# A nanobody against a helical face of Cmr5

The target site on Cmr5, a CRISPR type III-B/RAMP module-associated protein from the Terrabacteria group, poses a problem of mixed chemistry. Its helices display aromatic and aliphatic side chains beside polar and charged ones, and a binder must cover the former without stripping the latter of their hydrogen-bonding partners. All structures and outcomes described here come from computation rather than experiment.

Target sequence: MASRQRTLEQERGNHAWQKVSDIQDKSFRTEYRALVRKLPSHIMLTGLGQTLAFLQAKAGSGSNEHHALERHLSEWVVQELTGKALKESGYSSLLLWILNAQRTTDDYRRATSETLAYVAWLKRFAEALIPENSL

Starting nanobody (VHH): QVQLVESGGGLVQAGGSLRLSCAASGFTALFVAIWWYRQAPGKEREWVAAINLNLGKTWYADSVKGRFTISRDNAKNTVYLQMNSLKPEDTAVYYCNVKLFDLDDPPRDYWGQGTQVTVSA

Computed backbone of the complex, before any changes:
């Protein structure tokens, strides 16, 4: 049988799994679940830049679901686009990366595609690992 | 076909211990989690403990932290729930649940038949 190599999809999933698992202990876990379920539509309707700005504005300076999701996206996506961990990339967020004047249309498209692929795993794991309130 | 078989339930005095087993087979997925749930008479089903089989990470409901430990046998498709310092409030049917995640399918979950745990005062 041919051997398999780890794939980008497995790496996305591993990162998303860790982040959603960390949310299970947070008071805002239900809100995070709801937010991540809406995010793909928000990106598709308003674009990545508007979506990231929305998350940052709603996060404010607090510890909440908007902040957590913004951090999860920035950490993974900037790493994939730059090959460097977020803190070593020269950018503090994905929003700042896409707003850089040197970004091309292709850069924006790649950032959007990667964000959507990663959010798909966050959504899958949030729906399964963060239970709705008892019914 | 996915199969989940719980075992190890029974009657035990308060303060005692039991070890539940969940034998899980018949699945392939990129990510697999095993959950233990319980349901007492007249109450809704509640989660108790879970393990991510890919990462080995475990987590517990507050009501059982420090008393229950979830583990697995590295060589087998079996997950264990070690229940120590049992209380009458732990009386319930305990269910094993497998959550499967893949690229092309929606998340799927499967339930075992349950095993009764009764803790006498």

Numbering is sequential along each chain and follows no antibody scheme. Each mutant is made from, and compared with, the best design so far, called the baseline. Edited residues always belong to the binder.

## CDR1 and its neighbours

W35L replaces a bulky CDR1 tryptophan whose contacts are unknown, because the starting design cannot be placed reliably on the target. If tested, this mutant is predicted to come out ahead, and it becomes the baseline. L35 only grazes target L129, so the benefit probably comes from removing bulk.

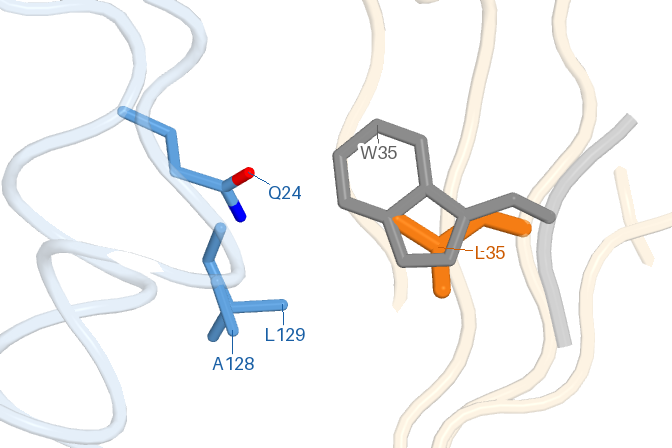
W35L near target Q24, A128 and L129, with the old side chain in gray, the new one in orange and target residues in blue. Each close-up shows one of several predicted models, with close polar atoms joined by dashes; some don't hold up in repeat predictions, and the text doesn't count them.

L30P changes a CDR1 leucine that rests against target Q10 and W121. The predicted outcome for binding is a decline. No dependable pose emerges; proline may both shorten the side chain's reach and constrain the loop.

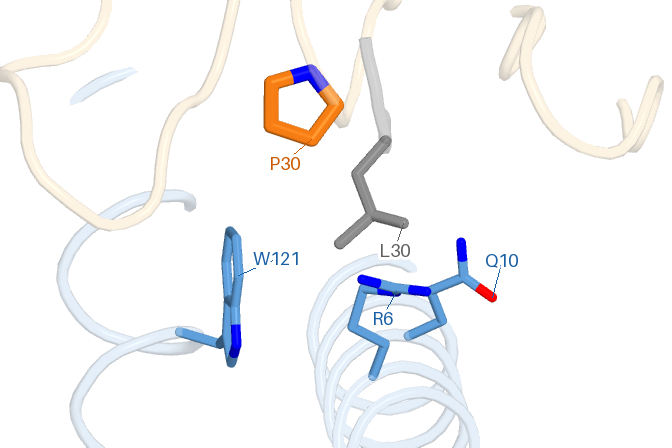
L30P near target R6, Q10 and W121.

F31T removes a ring nestled among target Q10, G13, N14, W121 and F125. The computed verdict on binding is a large loss. The mutant's placement is uncertain, and threonine is probably too small and polar to cover this partly aromatic patch.

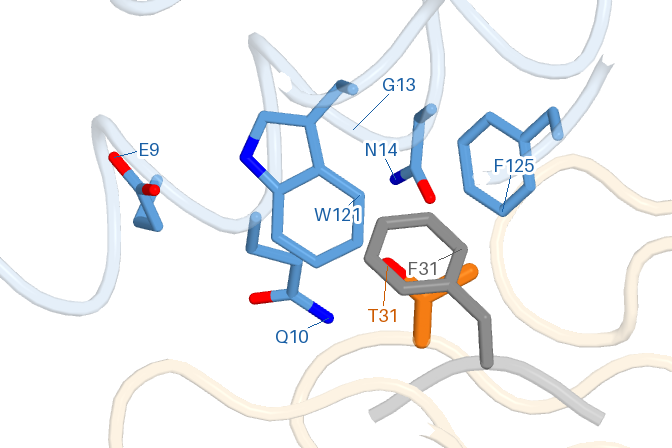
F31T near target Q10, G13, N14, W121 and F125.

N52H+D102L alters a CDR2 asparagine that brushes target W17 and a CDR3 aspartate with a backbone hydrogen bond to target R124. The mutant is expected to bind less strongly than the baseline. It has no reliable pose, and the effect of the larger histidine cannot be separated from that of the lost charge.

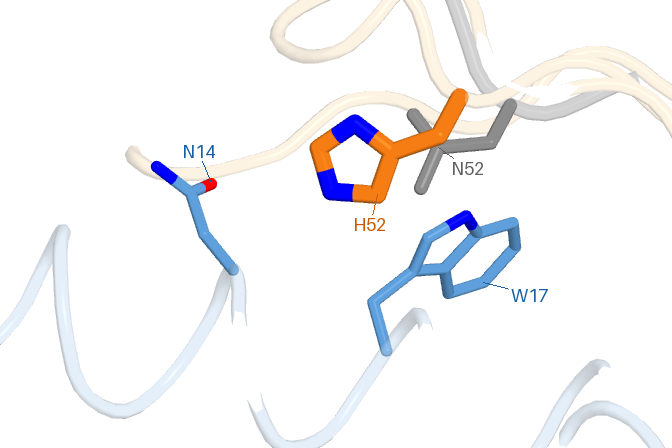
N52H near target N14 and W17.

L35R+N52L changes two residues in light contact with target L129 and W17, respectively. Predicted affinity stands below that of the baseline. The complex is poorly defined; a charge beside the target's leucine could be costly, but so could the loss of the polar asparagine.

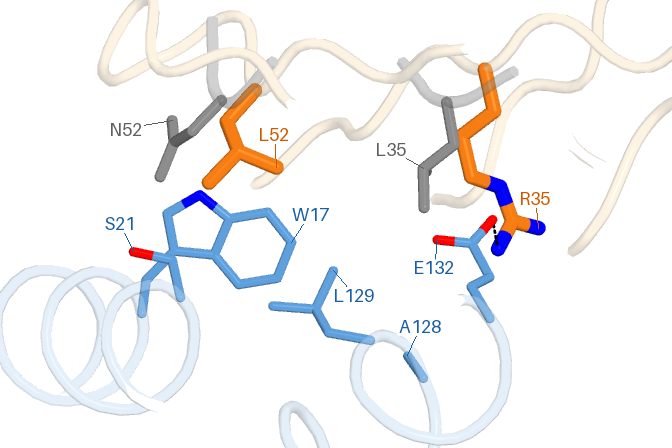
L35R+N52L near target W17, S21, A128, L129 and E132.

L35M puts a flexible, unbranched side chain where leucine grazes target L129. In a test, it is expected to finish about level with the baseline, which keeps L35. M35 and binder W59 now both lie against target L129, but binder W47 leaves target Q24, and binder D102 loses its backbone hydrogen bond to target R124. These changes plausibly cancel.

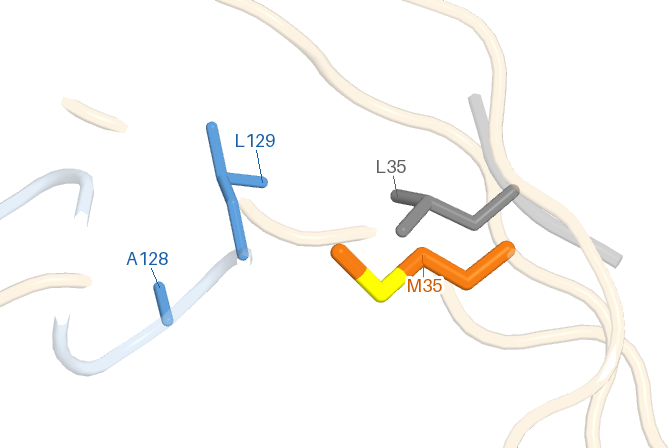
L35M near target A128 and L129.

## Around the target's aromatic residues

A33E replaces a CDR1 alanine that sits against target W17. The modelled result is a steep decline in binding. No convincing pose remains, which suggests that the space beside the indole ring suits a methyl group better than a long, charged side chain.

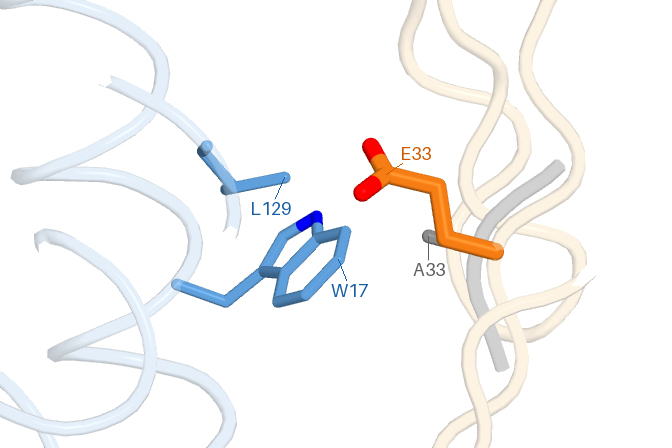
A33E near target W17 and L129.

N52K+F101L changes the asparagine at the edge of target W17 and a CDR3 phenylalanine that contacts target W17, W121, F125 and A128. The prediction for binding is a large loss. The mutant cannot be positioned with confidence. Removing a ring from this aromatic cluster is a plausible cause, although the lysine may contribute.

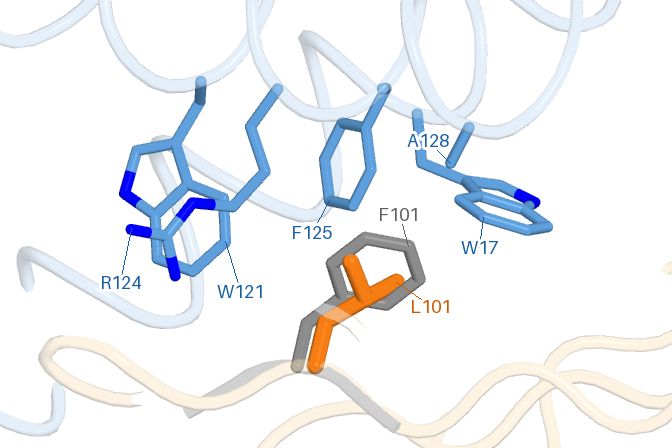
F101L near target W17, W121, R124, F125 and A128.

L35I moves the branch point of the leucine that brushes target L129. The mutant is predicted to bind about as strongly as the baseline and is not retained. I35 lightly touches target A128 instead, so this position seems to accept medium-sized nonpolar residues of several shapes.

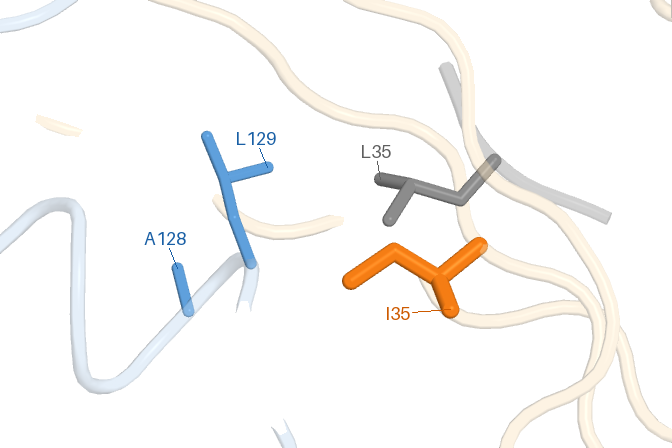
L35I near target A128 and L129.

L103W enlarges a CDR3 leucine that leans on target E9 and makes a backbone hydrogen bond to target R124. Computed affinity falls below that of the baseline. The new contacts are unresolved, but the indole may be too large for the loop to hold its place.

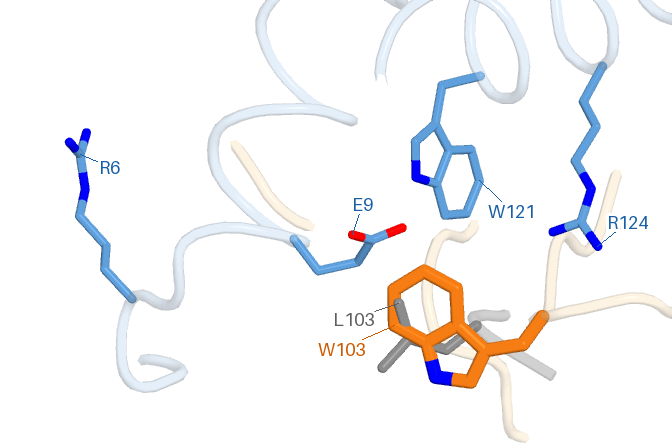
L103W near target R6, E9, W121 and R124.

A33K puts a positive charge where alanine meets target W17. If tested, it is expected to fall far behind the baseline. Like the glutamate mutant, it lacks a credible pose. Since both charges fare badly, the likely problem is size or the burial of any charge.

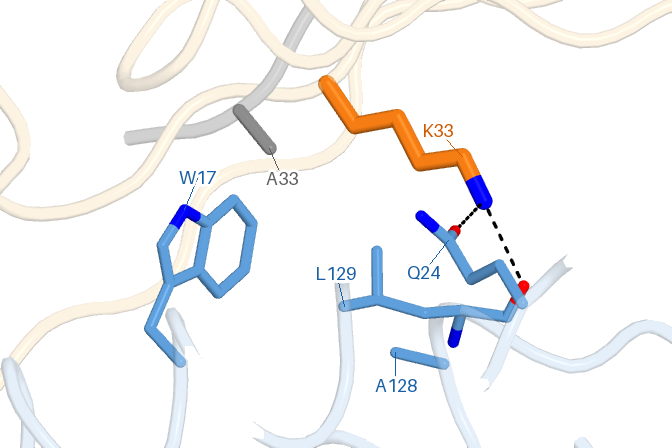
A33K near target W17, Q24, A128 and L129.

L30K exchanges the leucine lying on target Q10 and W121 for lysine. Predicted binding declines. With no clear pose to inspect, one tentative explanation is that a flexible, charged chain substitutes poorly for leucine's compact packing in an otherwise unchanged binder.

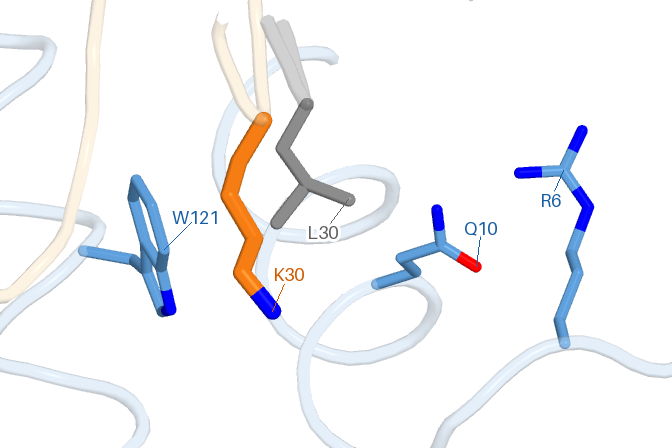
L30K near target R6, Q10 and W121.

L30R+D102G replaces that same leucine along with the aspartate that has a backbone hydrogen bond to target R124. The computed verdict is essentially no change in binding, and the baseline stands. The pose shifts: R30 finds no lasting partner, G102 skims target W121 and R124, and binder L103 loses its backbone hydrogen bond to target R124. In possible compensation, binder N52 forms hydrogen bonds to target W17 and S21, and binder W47 meets target P131. Glycine's flexibility might permit this rearrangement, but neither edit is tested alone.

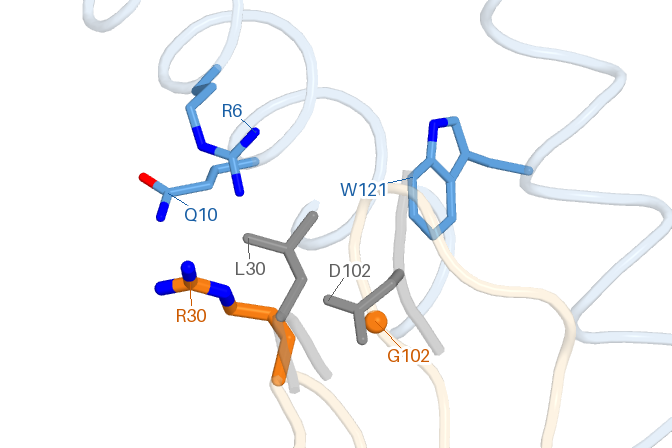
L30R+D102G near target R6, Q10 and W121.

## CDR2 and the polar flank

L55S+W59H changes two CDR2 residues, a leucine that just reaches target N14 and a tryptophan set against target W17 and S21. The mutant is predicted to bind far more strongly, and both edits join W35L in the baseline. S55 still only brushes target N14, while H59 lies against target Q18 and S21. Smaller, more polar side chains probably suit this polar stretch of helix, though the credit cannot be divided between them.

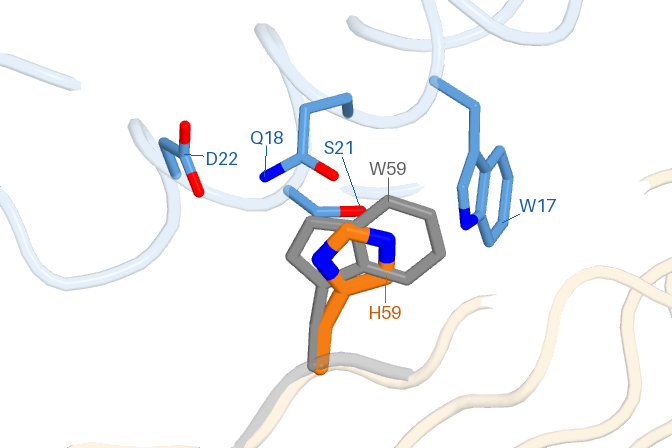
W59H near target W17, Q18, S21 and D22, with the old binder laid onto the new pose.

## CDR3 and the adjoining CDR1 contacts

F31W+L103N alters the phenylalanine that now contacts target G13, W17, W121 and F125, and the leucine that touches target E9 and W121 and has a backbone hydrogen bond to target R124. Modelled affinity stands far below that of the baseline. No trustworthy pose is found. Tryptophan may overfill the aromatic patch, asparagine may give up useful nonpolar contact, or both.

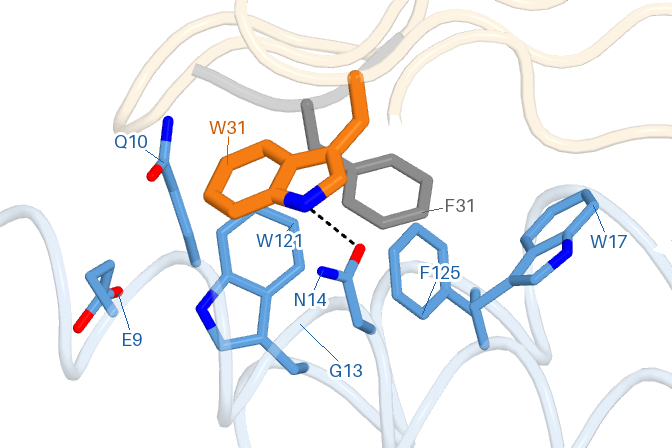
F31W near target G13, W17, W121 and F125.

L103V shortens that leucine, which rests on target E9 and W121, by one carbon. In a test, it is predicted to come out ahead, and the edit enters the baseline. V103 keeps the contact with target E9 and the backbone hydrogen bond to target R124, but no longer reaches target W121. The contacts alone do not explain the gain; a compact, β-branched residue may help steady the loop.

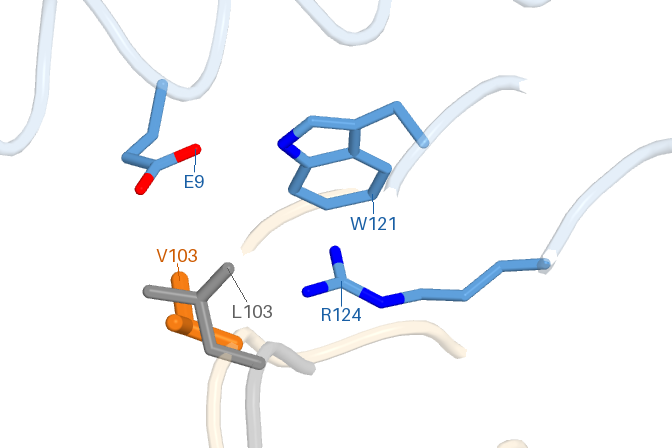
L103V near target E9, W121 and R124.

P107D replaces a CDR3 proline that has no persistent contact with the target. The predicted outcome for binding is a sharp decline. D107 forms a salt bridge with target R124, yet that arginine loses its packing with binder F101 and its backbone hydrogen bond with binder V103. The backbone hydrogen bond between binder L30 and target Q10 also disappears. The aspartate may draw the arginine away, or proline may be needed to shape the loop.

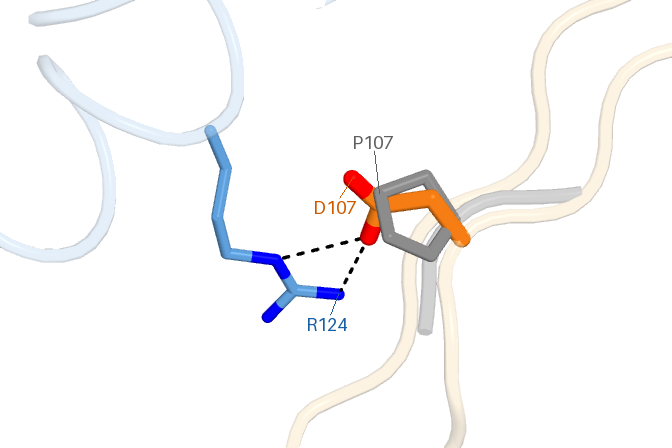
P107D near target R124.

## The interface as a whole

The best design is W35L+L55S+W59H+L103V. It is predicted to bind far better than the starting nanobody, with moderate confidence in the modelled interface.

Final sequence: QVQLVESGGGLVQAGGSLRLSCAASGFTALFVAILWYRQAPGKEREWVAAINLNSGKTHYADSVKGRFTISRDNAKNTVYLQMNSLKPEDTAVYYCNVKLFDVDDPPRDYWGQGTQVTVSA

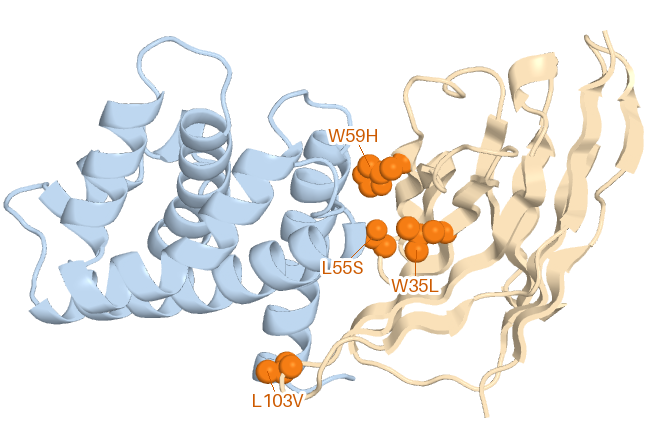
The final complex, with the target in pale blue, the binder in pale orange and the side chains that differ from the start as orange spheres.

The predictions favor a nonpolar core in which binder F31 and F101 meet target W17, W121 and F125, with a small alanine at binder position 33 against target W17. Beside this core they favor leucine at binder position 30 and a compact valine at 103, which combine packing with backbone hydrogen bonds to target Q10 and R124, respectively. Binder position 35 does best with a medium-sized nonpolar residue, and 107 fares better as proline than as aspartate.

On the polar flank, the preferred CDR2 carries S55 and H59 together and keeps N52, which hydrogen-bonds to target N14 in the final model. At the margins, binder W47 and K99 contact target Q24 and L129, respectively, while binder D62 lies against the like-charged target D25, a possible liability that remains untested.

The predictions argue against long, charged residues at binder position 33, threonine at 31, proline or lysine at 30, and tryptophan at 35 or 103. They also discourage gaining a salt bridge to target R124 at the expense of the packing and backbone hydrogen bond that already engage it.